Side-chain swaps in a minibinder against a cellobiose-specific IIA component

The target was the cellobiose-specific IIA component of the PTS system from Bacillota.

Target sequence: MLDLEQLNEISMQIILNAGDARAIIEEVIVCIEEGNFEEAEEKMSEAKKKISFAHSSQTKAIQGEAMGDKLPYSVLFAHAQDTLMVVMSELNTTRRLMKLFKKYDKR

Starting minibinder sequence: MRTVKEVTEEVVSKVLDPNDEDDAEFLEIIEPYLDALEENENDEVKQASILKKIEFLYHMSFIIRVLRLFEKYFN

Modelled complex:
């Protein structure tokens, strides 16, 4: 059973891991620009691991609610969920860009 | 225990580059928001509002980097 303090702590962990993923996504974009597609793929995997960890933390909180336990209302948790969704979209966008640039790479 | 301001400062430092011209502009906008997070530590609604504004800037930074990638590709 999560109380508000525990839910807010999970929320901040989600925010931190999403931030880590964003920093790595920036590195992927640099790799794409430089034509280093093998390194870009490795960093994509690293970013996905950060997102997966954040998603796992979110799932843990939500599973408690699905089993009949009410989560306290937390605006911070709602923000963390929104943040995670945005970063997942940024990751998916970057993955598509990597494939596009790799396909049309002149080498 | 880490506060929302402290967590936000860590994320800002990882995501926004002060040597990047556009990110530097975003960092100037964020500075008073970090103060506001501390001033409103017990007001979840105000903190969420502030975080949403900062989140928008993180997303804009990502979009600008994507646009620069296309600019370089066509030059």
């Amino acid at each position: 059973m999560l109380d508000l303090e525990q839910l807010n702590e999970i929320s901040m962990q989600i925010i931190l891991n999403a931030g880590d993923a964003r920093a790595i996504i920036e590195e992927v974009i640099v790799c794409i620009e430089e034509g280093n597609f093998e390194e870009a793929e490795e960093k994509m995997s690293e970013a996905k691991k950060k997102i997966s960890f954040a998603h796992s933390s979110q799932t843990k909180a939500i599973q408690g609610e699905a089993m009949g336990d009410k989560l306290p209302y937390s605006v911070l948790f709602a923000h963390a969920q929104d943040t995670l969704m945005v970063v997942m979209s940024e990751l998916n966008t970057t993955r598509r860009l990597m494939k596009l640039f790799k396909k049309y790479d002149k080498r | 225990m880490r506060t929302v301001k402290e967590v936000t400062e860590e994320v800002v430092s990882k995501v926004l580059d002060p040597n990047d011209e556009d990110d530097a502009e975003f960092l100037e906008i964020i500075e008073p928001y970090l103060d506001a997070l501390e001033e409103n530590e017990n007001d979840e609604v105000k903190q969420a509002s502030i975080l949403k504004k900062i989140e928008f800037l993180y997303h804009m930074s990502f979009i600008i980097r994507v646009l620069r990638l296309f600019e370089k590709y066509f030059n």

All structures and binding changes described here were predicted by computer, not observed in experiments.

1. The first mutant carried F62M in binder helix 3, where the phenylalanine had rested against target I25, I29, E90 and T93. It ranked far worse than the starting design, which remained the running best. The mutant could not be placed on the target with confidence. A flexible methionine probably could not fill this patch as the broad ring had.

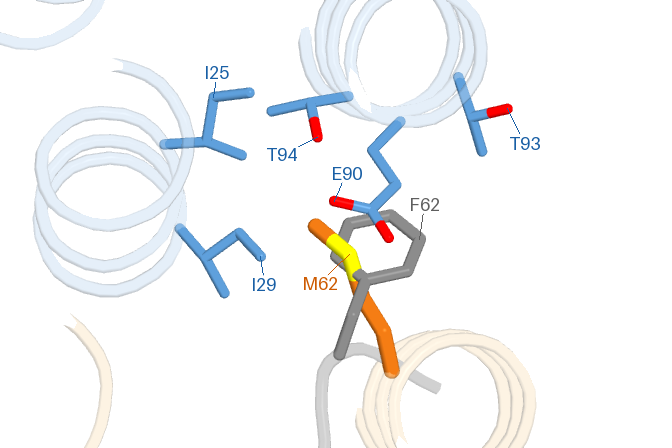
Binder swap F62M, with the old side chain in gray, the new one in orange and target I25, I29, E90, T93 and T94 in blue. Each close-up shows one of several predicted models, with close polar atoms joined by dashes; the text goes by what most predictions agree on, which may be fewer bonds.

2. M1L changed the binder's first residue, in a loop that touched target E9. Computed binding hardly moved, and the swap was dropped. The leucine found no lasting partner, while binder V7 picked up target I15. The methionine's contact seemed to count for little.

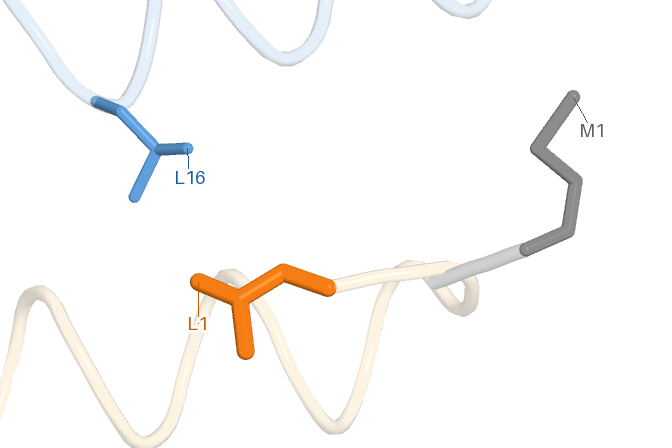
M1L near target L16, with the old binder laid onto the new pose.

3. E44I replaced a helix 3 glutamate that lay against target V75. The mutant ranked better and became the running best. The isoleucine met target L76, and binder helix 1 gained contacts with target M12, G19 and A23, although some packing farther along helix 3 was lost. Removing a negative charge from beside nonpolar side chains may have mattered more than the particular replacement.

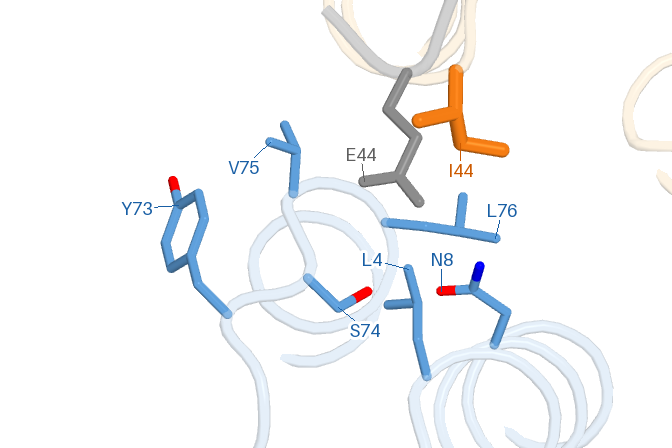
E44I with target N8, S74, V75 and L76 among its neighbors.

4. Y58F/F62L altered two rings in helix 3. Binder Y58 had touched target R22 and hydrogen-bonded to E26, while binder F62 had covered target I29, E90 and T93. Computed binding went down, so neither swap was kept. F58 still met R22 but lacked the hydroxyl for the hydrogen bond. L62 added target I25 and E26, including a backbone hydrogen bond, but lost T93. Given mutant 1, losing the ring at 62 was a plausible cause, though it was not isolated.

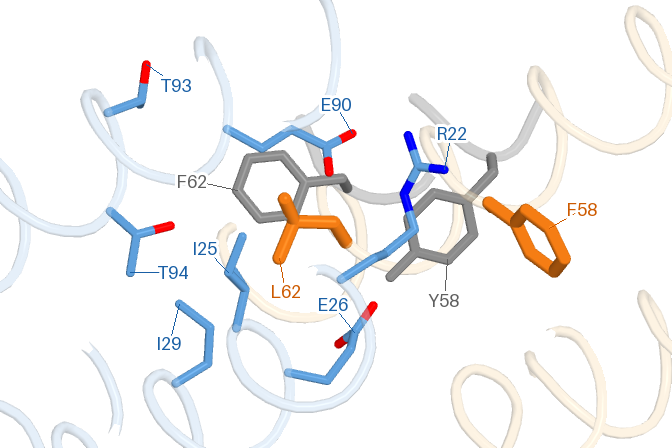
Y58F/F62L with target R22, I25, E26, I29, E90 and T93.

5. Y58Q/F62M changed the same binder pair, the tyrosine at target R22 and E26 and the phenylalanine at target I29, E90 and T93. This mutant ranked far worse than the running best. Q58 stayed against R22, and M62 kept E90 and made a backbone hydrogen bond with E26, but left I29 and T93. Binder K52 also lost its salt bridge to target D82. Since F62M had been very costly alone, it could account for much of the drop.

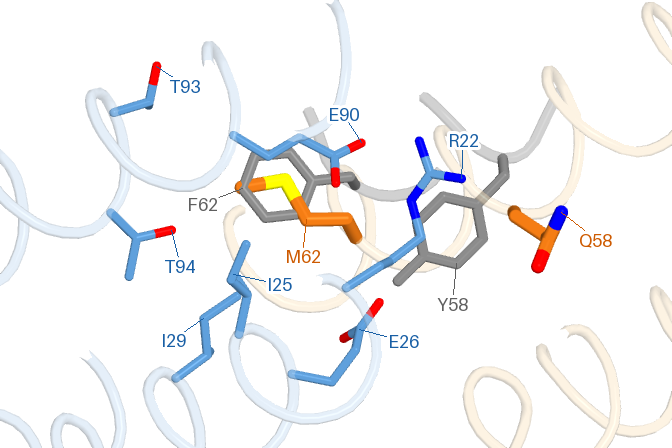
Y58Q/F62M with target R22, I25, E26, I29, E90 and T93.

6. Y58P/Y73R replaced two helix 3 tyrosines. Binder Y58 had engaged target R22 and E26, and binder Y73 had leaned on target F101 and Y104, hydrogen-bonding to their backbone and that of D105. Computed binding went down sharply, and no reliable bound arrangement emerged. Proline may have distorted the helix, and arginine may have suited the aromatic patch poorly, but their effects could not be separated.

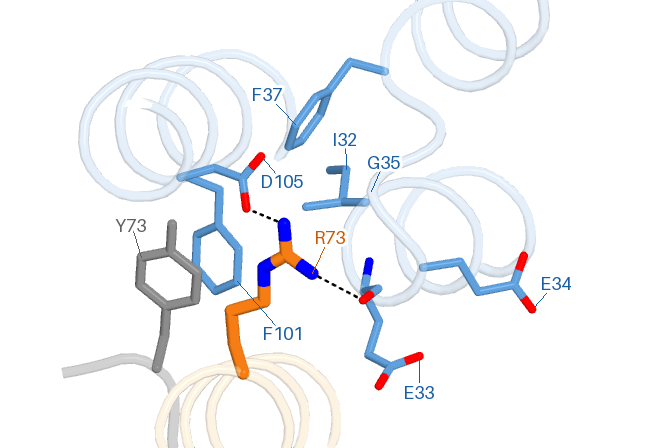
Y73R near target I32, E33, F37, F101 and D105.

7. E55I removed a helix 3 glutamate that formed a salt bridge with target R22, touched T83 and V86, and sat near the like-charged E90. The mutant ranked worse and was set aside. Isoleucine fitted against target H79, D82, T83 and V86, but could not pair with R22, and binder V4, V15 and I44 lost contacts. The salt bridge was apparently worth more than the added packing.

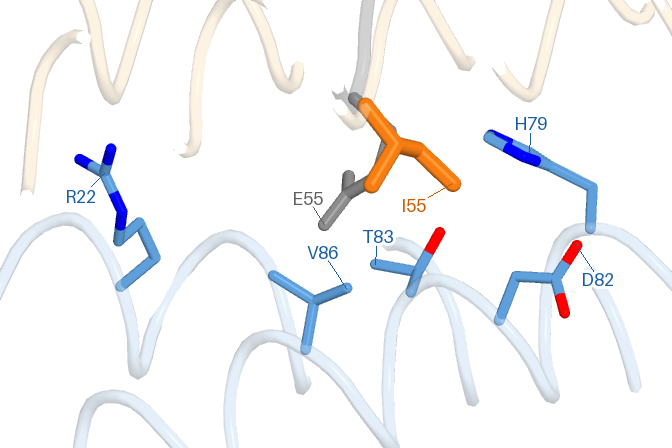
E55I with target R22, H79, D82, T83 and V86.

8. V7K put lysine in helix 1, where valine had nestled among target M12, I15 and L16. The ranking was far worse, and the binder's position on the target became uncertain. The likely reason was the cost of pushing a charged group into a hydrophobic patch with no partner to offset it.

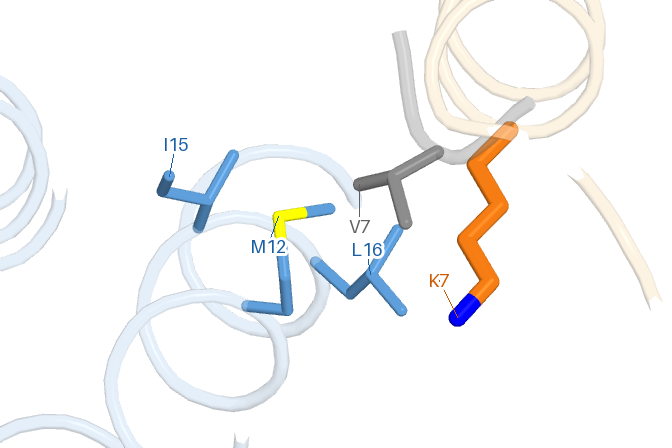
V7K beside target M12, I15 and L16.

9. M1S/R65K changed the loop methionine that touched target E9 and a helix 3 arginine that formed a salt bridge with target E26. Computed binding went up, and both swaps joined E44I in the running best. S1 made no persistent contact, while K65 kept the bridge and also lay against E26. Binder F62 regained target I25, and binder E55 no longer sat close to target E90, though binder Y58 lost its hydrogen bond. The shorter lysine may have let the helix settle differently, but neither swap could be credited alone.

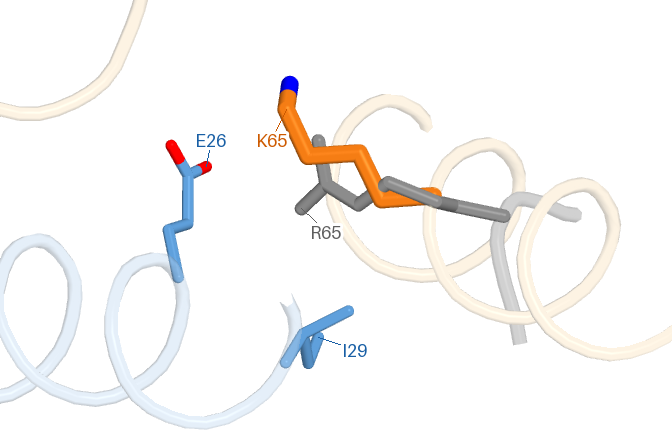
R65K with target E26 and I29.

10. E25K/A48V reversed the charge of a helix 2 residue with no stable target contact and enlarged a helix 3 alanine that touched target V75. The mutant ranked better, and both swaps were carried forward. K25 remained without a partner, whereas V48 spanned target V75, L76 and H79. Fuller coverage of this largely nonpolar patch was the simplest explanation, although a longer-range effect of the charge reversal remained possible.

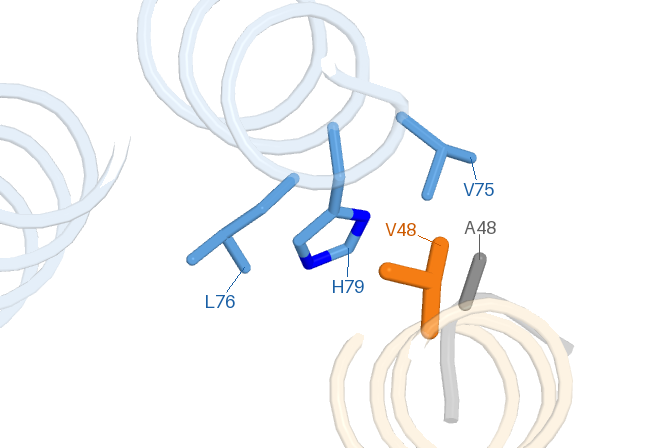
A48V with target V75, L76 and H79.

11. L51F/E55A altered two helix 3 residues, the leucine against target H79 and the glutamate paired with target R22. Computed binding fell far below that of the running best. F51 kept H79 and reached target I15, but A55 only grazed H79, and binder Y58 lost its packing against R22. As in mutant 7, the missing salt bridge was a likely cause, perhaps compounded by the bulkier ring.

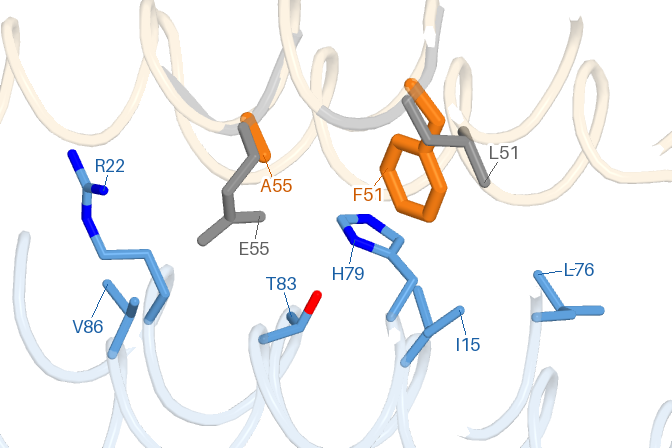
L51F/E55A with target I15, R22, L76, H79, T83 and V86.

12. I44K placed lysine in helix 3, where isoleucine had contacted target V75 and L76. The ranking was essentially unchanged, and I44 stayed. The lysine merely brushed target N8, V75 and L76. Close packing here therefore seemed dispensable, suggesting that mutant 3 had benefited mainly from losing the glutamate.

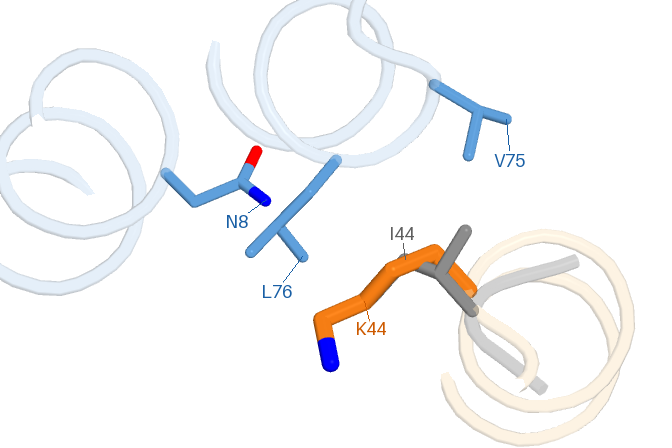
I44K near target N8, V75 and L76.

13. V4L/T8A changed two helix 1 residues, a valine that skimmed target M12 and a threonine with no consistent target contact. Computed binding held level, and the running best stood. L4 settled against target M12 and L76, while A8 made no lasting contact. Binder I44 lost its contact with L76, so the mutant may simply have traded one piece of packing for another.

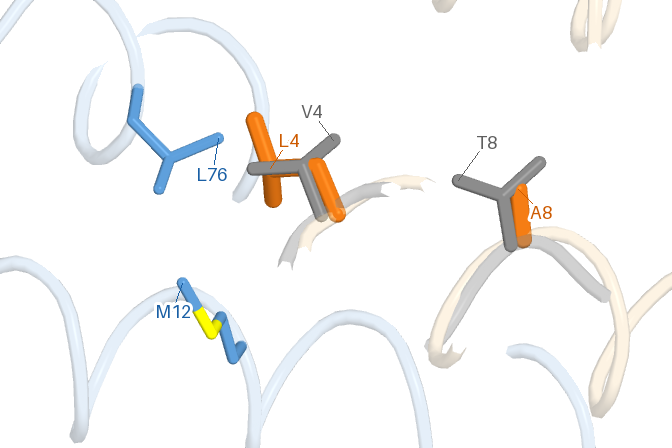
V4L/T8A with target M12 and L76.

14. I44V/Y73M changed widely separated sites on helix 3, the isoleucine at target V75 and L76 and the tyrosine at target F101. The mutant ranked about the same and was not adopted. V44 was only in light contact with L76, while M73 lay against target F101 and Y104. In this pairing, a nonpolar chain appeared able to stand in for the ring at 73.

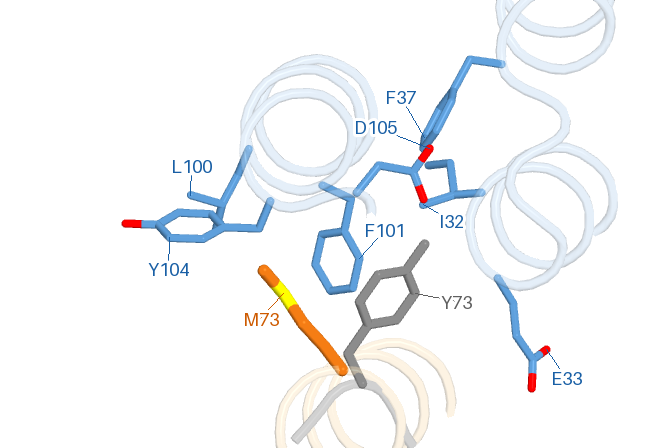
Y73M near target F37, L100, F101 and Y104.

15. Y58V shortened the helix 3 residue that rested on target R22. No clear change in computed binding followed, so the tyrosine was retained. Valine still reached R22, which suggested that this contact needed no ring. That also pointed toward position 62 as the main source of the losses in mutants 4 and 5.

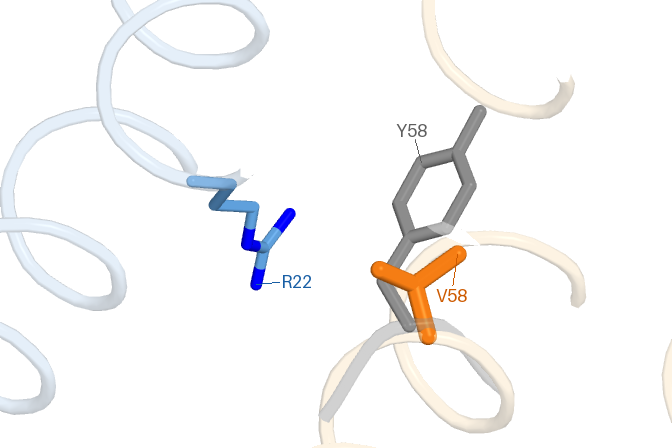
Y58V beside target R22.

16. V7L/V66W enlarged two binder valines, one in helix 1 against target M12 and L16, the other in helix 3 against target L97. The mutant ranked on a par with the running best, and neither swap was kept. L7 added target I15, and W66 spread across target I29, I32, T94, L97 and F101, while binder V15 and K72 lost some packing. The contacts did not readily explain why so much new coverage brought no gain.

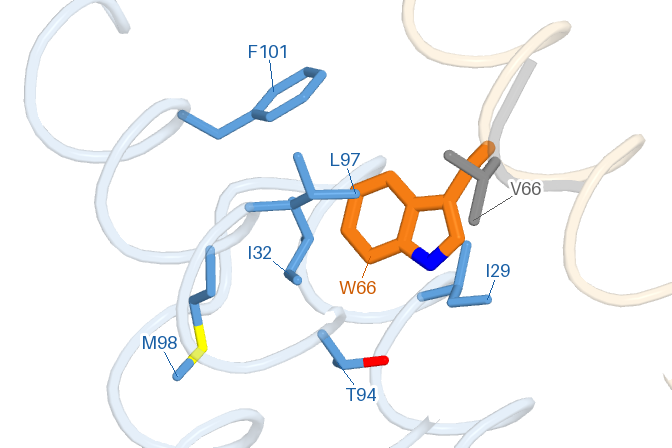
V66W with target I29, I32, T94, L97, M98 and F101.

The best design overall was mutant 10, carrying M1S/E25K/E44I/A48V/R65K. It ranked far better than the start, and its interface was predicted with confidence.

Final sequence: SRTVKEVTEEVVSKVLDPNDEDDAKFLEIIEPYLDALEENENDIVKQVSILKKIEFLYHMSFIIKVLRLFEKYFN

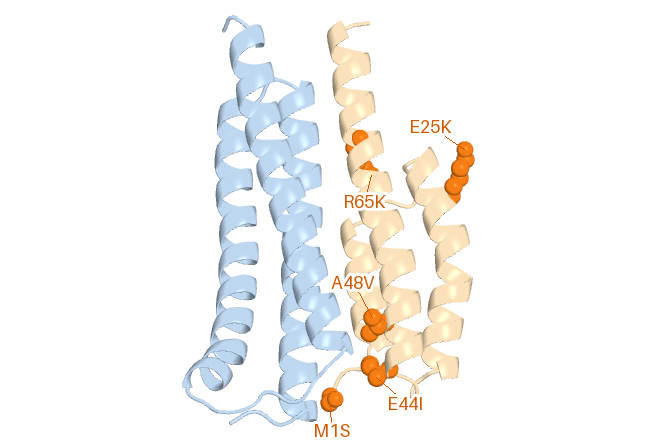
The final complex, with the target in pale blue, the binder in pale orange and the side chains that differ from the start as orange spheres.

For this target, the predictions favored hydrophobic packing from binder helices 1 and 3, supported by matched charges. The clearest preferences were for phenylalanine at binder position 62, against target I25, I29, E90 and T93, glutamate at 55, paired with target R22, and a nonpolar residue at 7, against target M12 and L16. Near target V75 and L76, they favored a non-acidic residue at binder position 44. Valine at 48 on that same patch and lysine at 65 opposite target E26 each belonged to an improved mutant, though neither was tested alone. Binder L69, F70 and Y73 covered target F101, and binder K14, K52 and K72 paired with target D20, D82 and E33 respectively.

The predictions argued against methionine at 62, lysine at 7 and giving up the salt bridge at 55, and also against proline at 58 combined with arginine at 73. Binder positions 44 and 58 tolerated some variety, and mutants with bulkier side chains at 4, 7 or 66 added contacts without raising computed binding.